User: The target is a DUF1828 domain-containing protein from Companilactobacillus.

Target sequence: MDTVEMRKAYFEWLRENEKYTELSTNSIRIETPFLDNSLEHIVLYVTNDNPKIIITDNGRTLDNLETHGFTFKIGSPRYILLHSILKMFDLDIFDGEVHIECMEEDFPFAKQKILQGLIRINDLTFLNDVD

Starting nanobody, numbered sequentially along its chain: QVQLQESGGGLVQAGGSLRLSCAASGTDISFFTMGWYRQAPGKERELVAGITINDRTFYADSVKSRFTISRDNAKNTVYLQMNSLKPEDTAVYYCAAYNIVTKTYTYWGQGTQVTVSS

Structure prediction before any mutation:
Amino acid sequence: MDTVEMRKAYFEWLRENEKYTELSTNSIRIETPFLDNSLEHIVLYVTNDNPKIIITDNGRTLDNLETHGFTFKIGSPRYILLHSILKMFDLDIFDGEVHIECMEEDFPFAKQKILQGLIRINDLTFLNDVD
Amino acid sequence: QVQLQESGGGLVQAGGSLRLSCAASGTDISFFTMGWYRQAPGKERELVAGITINDRTFYADSVKSRFTISRDNAKNTVYLQMNSLKPEDTAVYYCAAYNIVTKTYTYWGQGTQVTVSS
């Protein structure tokens, strides 16, 4: 087993399975190989908000959960966990969109934060929402 | 019951400063994006400043660099520091809590009058 070849194989796979598409001069769509609870690829959008960038899910995560009947009552266990995930990964929600704001040079770290956060938010479907 | 109560308004001369406070009861403001809005007579209510769950701040263009929003979650209170006040800042100022899940402002205060004389 060769550590150099194992690392190379994974990064080559990741490069081949992640697609960046320019939507406009200020907007990029990223199709990732990571899956949500519907087994669909998580898609991220990056917009320029000079001097910073914003990485967002365009509202898909919360909208998908609500469409499948999962709600977030203020004070419920699911809502408290949502809040904890947002704090943990430095994420905010506005207009139903989960997003992170960063300087352009911090993009790789910010991308990892929002990906982990979205996966964790998807997992809130395993929690019964008991008042 | 959830309540937001503004204080700190009043009459001030142009160039002066005021600090508004918004004390909350019946809820924990750390769960909300908090905002300050204002409404002048005959005009629509407009956003002045907001602060997110992660303390990112945003401001209307007309108040940038002059106003600073902050909060103290331990005191369950939001503040608006208003410096270099202008007559056009005259309005009733409202504190509001934005529910990030329902995409709406769930709670509003009663408002505090700010009057800036020239």
């Amino acid at each position: 087993m060769d550590t150099v070849e194992m690392r190379k194989a994974y990064f080559e796979w990741l490069r081949e399975n992640e697609k960046y598409t320019e939507l406009s001069t200020n907007s990029i769509r990223i199709e990732t190989p990571f899956l949500d609870n519907s087994l669909e690829h998580i898609v991220l959008y990056v917009t320029n908000d000079n001097p910073k960038i914003i990485i967002t899910d365009n509202g898909r995560t919360l909208d998908n959960l609500e469409t499948h009947g999962f709600t977030f009552k203020i004070g419920s266990p699911r809502y408290i966990l949502l809040h904890s995930i947002l704090k943990m990964f430095d994420l905010d929600i506005f207009d139903g969109e989960v997003h992170i704001e960063c300087m352009e040079e911090d993009f790789p770290f910010a991308k990892q934060k929002i990906l982990q956060g979205l996966i964790r938010i998807n997992d809130l479907t395993f929690l019964n929402d008991v008042d | 019951q959830v309540q937001l109560q503004e204080s700190g308004g009043g009459l001030v001369q142009a160039g002066g400063s005021l600090r508004l406070s918004c004390a909350a009861s019946g809820t924990d403001i750390s769960f909300f994006t908090m905002g300050w809005y204002r409404q002048a007579p005959g005009k629509e209510r407009e956003l002045v400043a907001g602060i997110t769950i992660n303390d990112r701040t945003f401001y209307a263009d007309s108040v940038k660099s002059r106003f600073t929003i902050s909060r103290d979650n331990a005191k369950n209170t939001v503040y608006l520091q208003m410096n270099s006040l202008k007559p056009e800042d005259t309005a009733v100022y409202y504190c509001a809590a934005y529910n990030i899940v329902t995409k709406t402002y769930t709670y509003w205060g009663q408002g505090t009058q700010v009057t800036v004389s020239s």

Every structure and binding outcome here is a computed prediction, with nothing measured.

What happens when the binder takes p.Phe32Gly, p.Thr52Ile and p.Tyr107Phe in the first trial?

Expert: Predicted binding is greatly reduced, so the starting design remains the incumbent, the best so far. In it, binder Thr52 in CDR2 hydrogen-bonds to target Asp92, while Phe32 in CDR1 rests against target Ile74, which Tyr107 in CDR3 only grazes. The variant has no reliably modelled complex. Losing the hydroxyl at 52 or the ring at 32 could each matter.

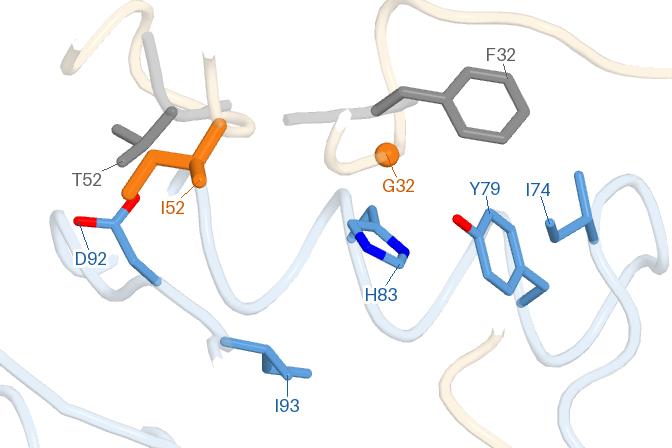
Binder p.Thr52Ile and p.Phe32Gly, with old side chains in gray, new in orange, and target residues including Ile74 and Asp92 in blue. These views use one predicted model apiece and draw its polar contacts as dashes; the description keeps to bonds found in a majority of the models.

User: What about p.Lys103Arg with p.Tyr107Asp, both in CDR3?

Expert: The pair sharply reduces predicted binding. The incumbent's Lys103 lies against target loop residues Asp95 and Gly96. Arginine keeps the charge but broadens the tip, and aspartate puts a charge near the target's nonpolar Ile74. Either might be unwelcome, but the variant's placement is too uncertain to tell.

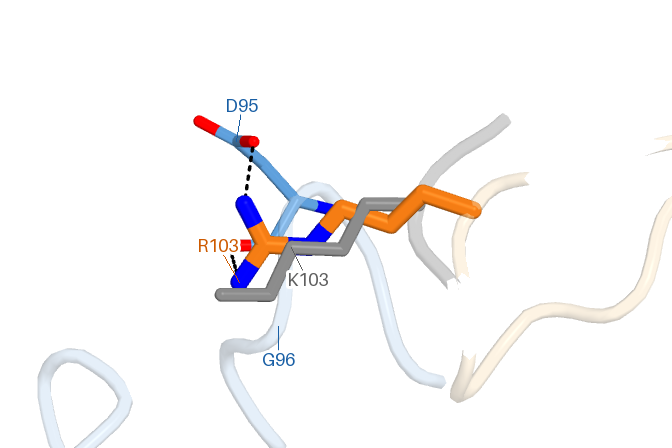
Binder p.Lys103Arg beside target Asp95 and Gly96.

User: And p.Ile53Val alone, in CDR2?

Expert: Predicted binding is greatly reduced. Binder Ile53 nestles against His83 and Leu86 on a target helix and makes a backbone hydrogen bond with target Lys87. Valine is only one carbon smaller, yet no dependable binding arrangement emerges, suggesting that this patch needs isoleucine's full reach.

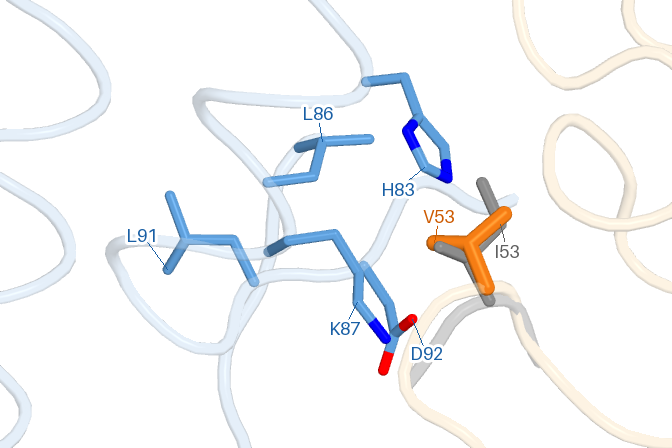
Binder p.Ile53Val with target His83, Leu86 and Lys87.

User: How do p.Thr52Glu, p.Ile53Leu and p.Tyr98Trp fare together?

Expert: They reduce predicted binding by a wide margin, and the new contacts cannot be trusted. Glutamate may repel target Asp92, the threonine's former partner, while leucine shifts the branching that fits the helix. Tryptophan lacks the hydroxyl of binder Tyr98, a CDR3 residue that hydrogen-bonds to the backbone of target Asp95.

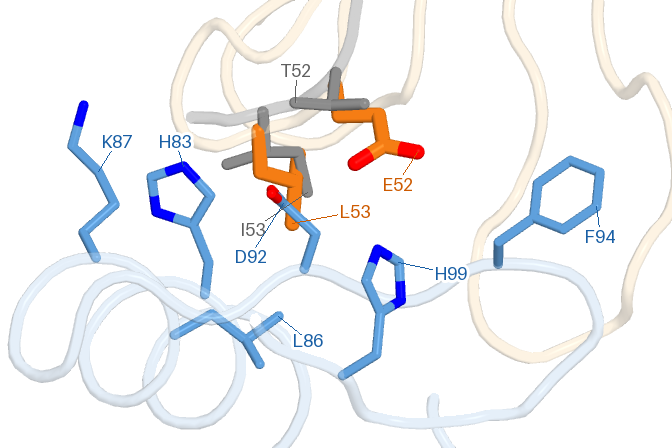
Binder p.Ile53Leu and p.Thr52Glu near target His83, Leu86 and Asp92.

User: What comes of p.Phe31Thr, p.Ile53Tyr and p.Arg56His?

Expert: Predicted binding is much reduced, with no credible complex. In the incumbent, CDR1's Phe31 covers target Tyr79, Ile80 and His83, and CDR2's Arg56 forms salt bridges with target Asp90 and Asp92. Threonine offers less surface, histidine is shorter than arginine and mostly neutral, and tyrosine may crowd position 53. Their effects cannot be separated.

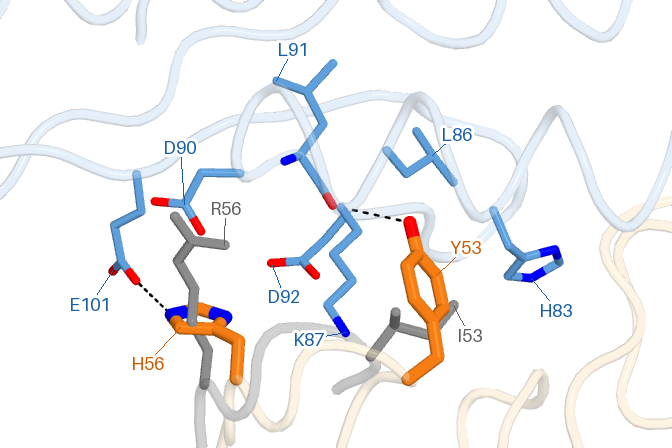
Binder p.Ile53Tyr and p.Arg56His among target His83, Leu86, Asp90 and Asp92.

User: And p.Arg56Tyr with p.Val101Tyr?

Expert: This trial strongly reduces predicted binding. Tyrosine cannot reproduce the salt bridges of binder Arg56. In CDR3, the compact Val101 fits against target Phe72 and Tyr79, where a large ring might lack room. Both explanations are inferences, since the variant cannot be placed reliably.

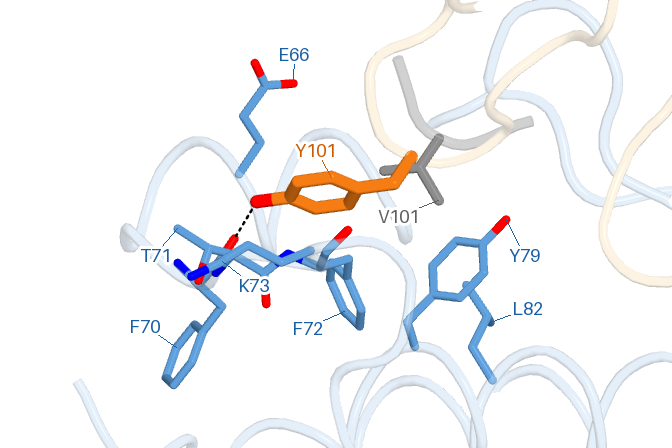
Binder p.Val101Tyr with target Phe72, Tyr79 and Leu82.

User: What do p.Ser30Gly, p.Phe31Gly and p.Val101Ile do?

Expert: Predicted binding is heavily reduced, and the binding geometry becomes uncertain. Binder Ser30 and Phe31 make backbone hydrogen bonds with target His83 and Tyr79, respectively. Adjacent glycines could loosen that stretch of CDR1 besides removing its ring at 31. The effect of the larger isoleucine is unresolved.

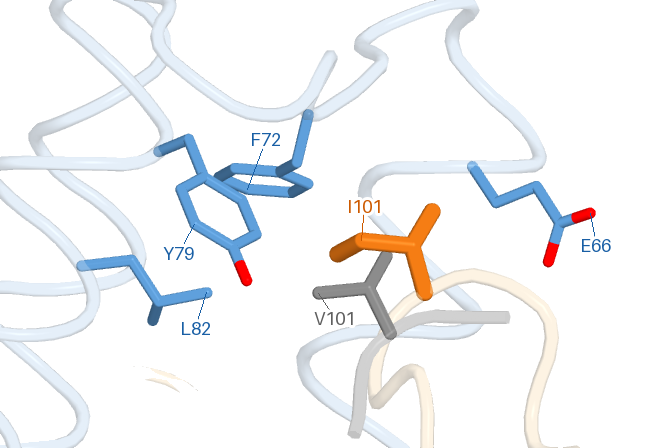
Binder p.Val101Ile near target Glu66, Phe72, Tyr79 and Leu82.

User: How about p.Ile53Val, p.Arg56Glu and p.Lys103Tyr?

Expert: Predicted binding is again greatly reduced, without a trustworthy complex. Valine at 53 already does that alone. Glutamate at 56 would also face target Asp90 and Asp92 with a like charge, so little can be concluded about tyrosine replacing the lysine beside target Asp95.

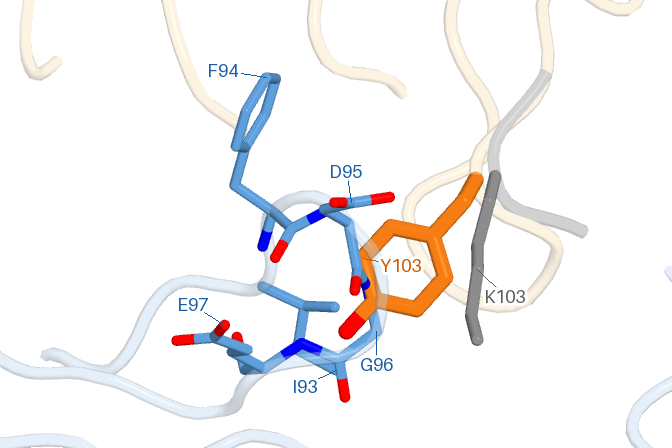
Binder p.Lys103Tyr, superimposed on the incumbent's pose, near target Phe94, Asp95 and Gly96.

User: What follows from p.Ile53Trp, p.Tyr98Leu and p.Ile100Leu?

Expert: A large reduction in predicted binding follows. Tryptophan may be too bulky against the target helix, and a leucine side chain at 98 cannot hydrogen-bond to target Asp95. Binder Ile100 in CDR3 touches target Ile93, a fit that different branching might disturb. No reliable structure distinguishes these possibilities.

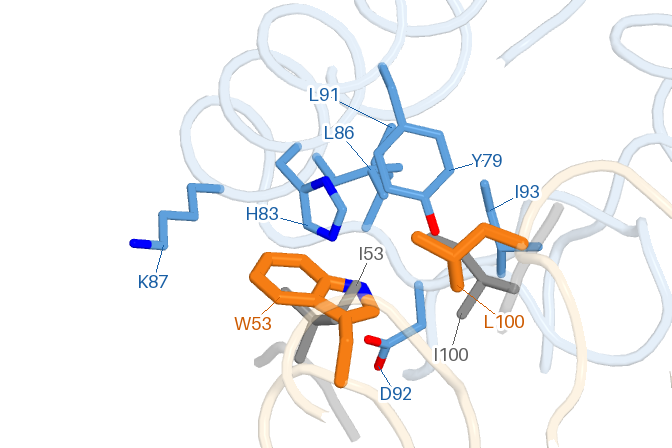
Binder p.Ile53Trp and p.Ile100Leu with target His83, Leu86 and Ile93.

User: And p.Ser30Thr by itself?

Expert: Predicted binding is essentially unchanged, and the incumbent stays. Threonine keeps the hydrogen bond with target His83, as might be expected of a backbone interaction. Elsewhere, binder Asn99 loses contact with target Ile74 at no evident cost.

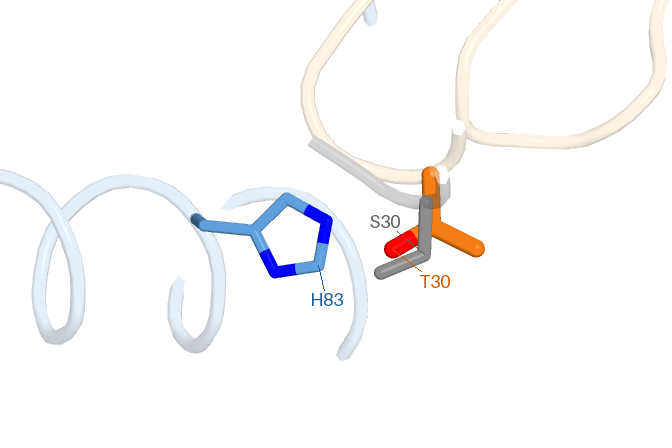
Binder p.Ser30Thr beside target His83.

User: What does p.Ile100Thr do?

Expert: It sharply reduces predicted binding and leaves the binder's placement unresolved. Threonine retains isoleucine's branching but is smaller and polar. That suggests the contact with target Ile93 depends on a substantial hydrophobic side chain.

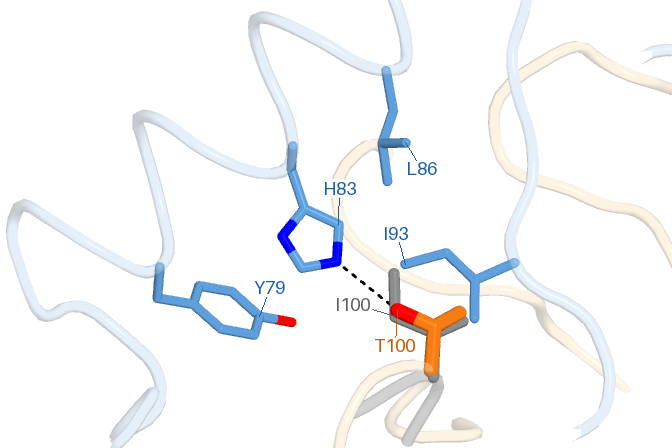
Binder p.Ile100Thr among target Tyr79, His83, Leu86 and Ile93.

User: How does p.Phe58Arg in CDR2 fare?

Expert: Predicted binding is improved, and this variant becomes the incumbent. Neither the old phenylalanine nor the new arginine touches the target consistently, although binder Ile100 gains contact with target Tyr79. The contacts at position 58 do not explain the gain.

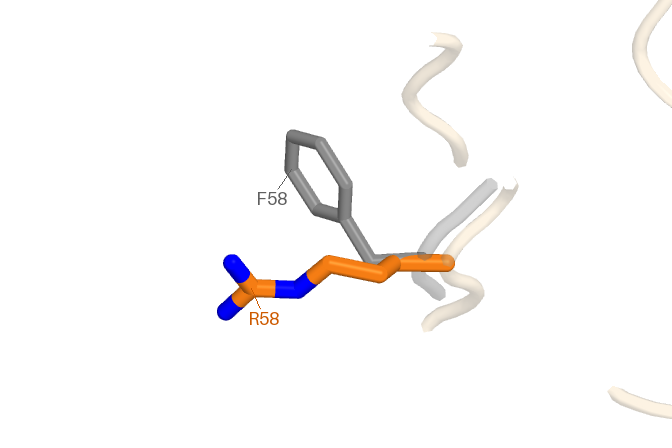
Binder p.Phe58Arg, with no target residue near enough to show.

User: On that background, what about p.Phe31Gln?

Expert: Predicted binding is greatly reduced, so phenylalanine stays. Glutamine preserves the backbone hydrogen bond to target Tyr79 and still lies against Tyr79 and His83, but loses Ile80. A new salt bridge from binder Lys103 to target Asp63 does not compensate. A broad aromatic face probably suits this helix better than a flexible amide.

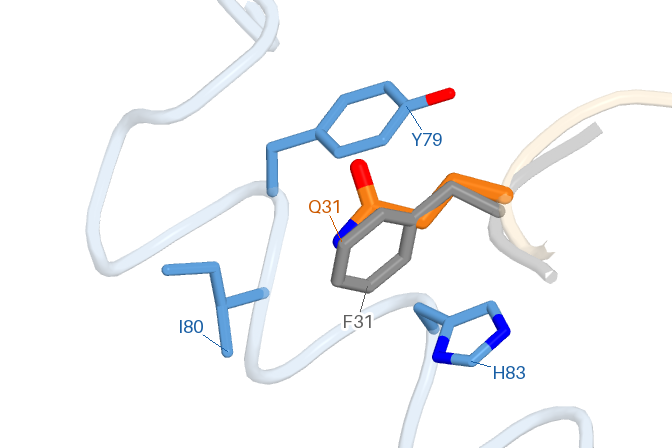
Binder p.Phe31Gln against target Tyr79, Ile80 and His83.

User: And p.Ser30Tyr, p.Arg56Tyr and p.Ile100Leu?

Expert: Together they strongly reduce predicted binding, and none is kept. Binder Tyr30 adds packing against target His83 and Lys87, and the Lys103 bridge to target Asp63 appears again. However, Tyr56 retains only its contact with target Glu101, giving up both salt bridges and a hydrogen bond to the Asp90 backbone. Leu100 keeps target Tyr79 and Ile93 but misses Leu82, which the incumbent reaches.

Binder Asn54 also loses its hydrogen bond to target Leu86, and binder Tyr98 its contact with target Phe94. The lost charge pairing is a plausible cause, though it is not isolated.

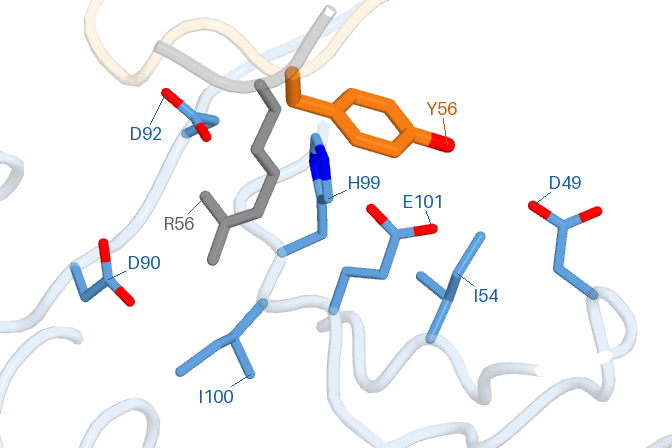
Binder p.Arg56Tyr near target Asp90, Asp92 and Glu101.

User: What happens with p.Tyr105Phe in CDR3?

Expert: This substitution improves predicted binding and joins Arg58 in the incumbent. Tyrosine has no persistent target contact here, whereas phenylalanine meets target Phe94. Removing the hydroxyl may let the ring settle more easily against that nonpolar loop residue.

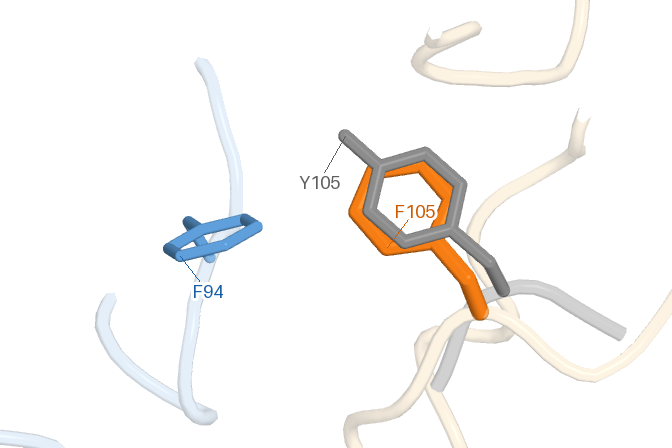
Binder p.Tyr105Phe beside target Phe94.

User: How about p.Thr33Ile with p.Val101Thr?

Expert: Predicted binding is improved, and both carry forward. In CDR1, Thr33 only brushes target Ile93, while isoleucine brings a hydrophobic surface to target Phe94. The incumbent's Val101 now touches just target Phe72. The similarly sized threonine keeps that contact, hydrogen-bonds to the Phe72 backbone and reaches target Tyr79.

Elsewhere, binder Ile53 gains a backbone hydrogen bond with target Asp92 but leaves Leu86, and binder Asn99 meets target Ile74. Binder Phe31 loses target Ile80, and Asn54 loses a hydrogen bond to target Asp92. Either substitution could drive the net gain.

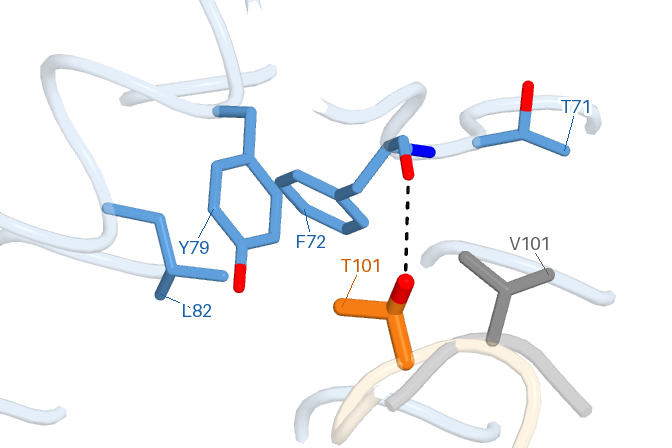
Binder p.Val101Thr with target Thr71, Phe72, Tyr79 and Leu82.

User: What do p.Phe31Tyr, p.Tyr98Lys and p.Asn99Ala do?

Expert: They improve predicted binding and give a new incumbent. Binder Tyr31 stays aromatic and holds target Tyr79 and His83, though it drops a contact with Ile74. Where Tyr98 simply leans on target Phe94, lysine hydrogen-bonds to that residue's backbone and forms a salt bridge with target Asp95. Ala99 in CDR3 keeps target Ile74 and adds Tyr79.

Binder Thr52 and framework Leu47 also reach target Phe94, and Ile53 regains target Leu86. Meanwhile, binder Asn54 leaves target Asp90, and Thr101 loses its recently acquired hydrogen bond and its contact with target Tyr79. Better charge matching may help, but the credit belongs to the set.

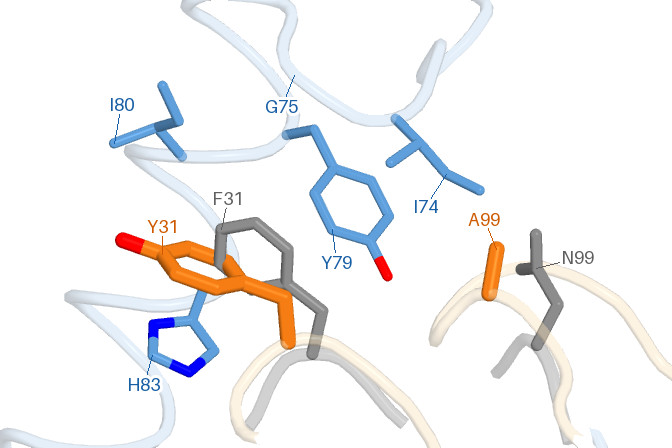
Binder p.Phe31Tyr and p.Asn99Ala near target Ile74, Tyr79 and His83.

User: And p.Arg58Met?

Expert: Predicted binding is reduced, so arginine stays. In this incumbent, Arg58 rests against target Phe94, and methionine does too. However, binder Leu47 and Thr52 lose their contacts with Phe94, and Lys98 loses its hydrogen bond to that backbone. Arginine may therefore help arrange the surrounding interface.

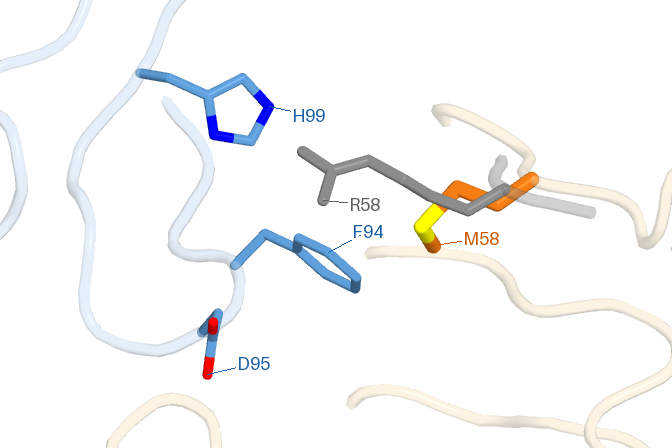
Binder p.Arg58Met with target Phe94, Asp95 and His99.

User: Which design is best overall?

Expert: It is the incumbent carrying p.Phe31Tyr, p.Thr33Ile, p.Phe58Arg, p.Tyr98Lys, p.Asn99Ala, p.Val101Thr and p.Tyr105Phe. Its predicted binding is greatly improved over the start, and its interface is modelled with confidence.

Final sequence: QVQLQESGGGLVQAGGSLRLSCAASGTDISYFIMGWYRQAPGKERELVAGITINDRTRYADSVKSRFTISRDNAKNTVYLQMNSLKPEDTAVYYCAAKAITTKTFTYWGQGTQVTVSS

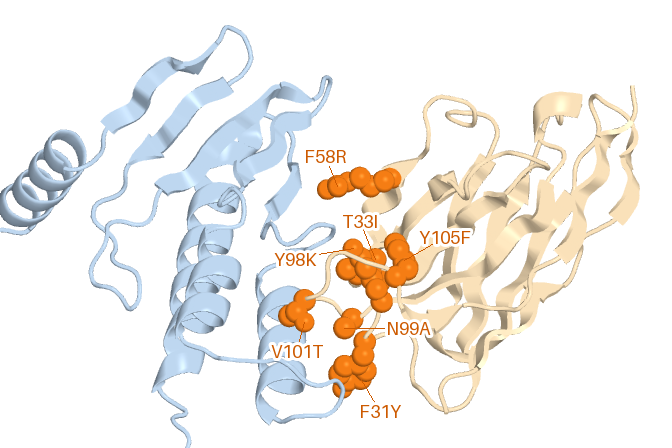
The whole final complex, with the target in pale blue, the binder in pale orange and side chains that differ from the start as orange spheres.

User: What does this target want from a binder?

Expert: Along the target helix bearing Tyr79, His83 and Leu86, the predictions favor an aromatic residue at binder position 31 and isoleucines at 53 and 100. Single substitutions support all three preferences.

The target's acidic loop appears to want hydrogen-bond donors and positive charge. Binder Thr52 and Asn54 engage target Asp92, Arg56 pairs with target Asp90 and Asp92, and Lys98 pairs with target Asp95. That reading rests on contacts and combined substitutions.

Around target Phe94, the favored design gathers binder Ile33, Leu47, Thr52 and Arg58. Arginine at 58 and phenylalanine at 105 each improve predicted binding alone, although Phe105 has no steady contact in the final model. Small residues at binder positions 99 and 101 accompany gains near target Ile74 and Phe72.

The predictions argue against shortening binder Ile53, making Ile100 small and polar, or removing the ring at 31. More tentatively, they disfavor replacing Arg56, putting bulky rings at 53 or 101, and facing the target's aspartates with acidic side chains.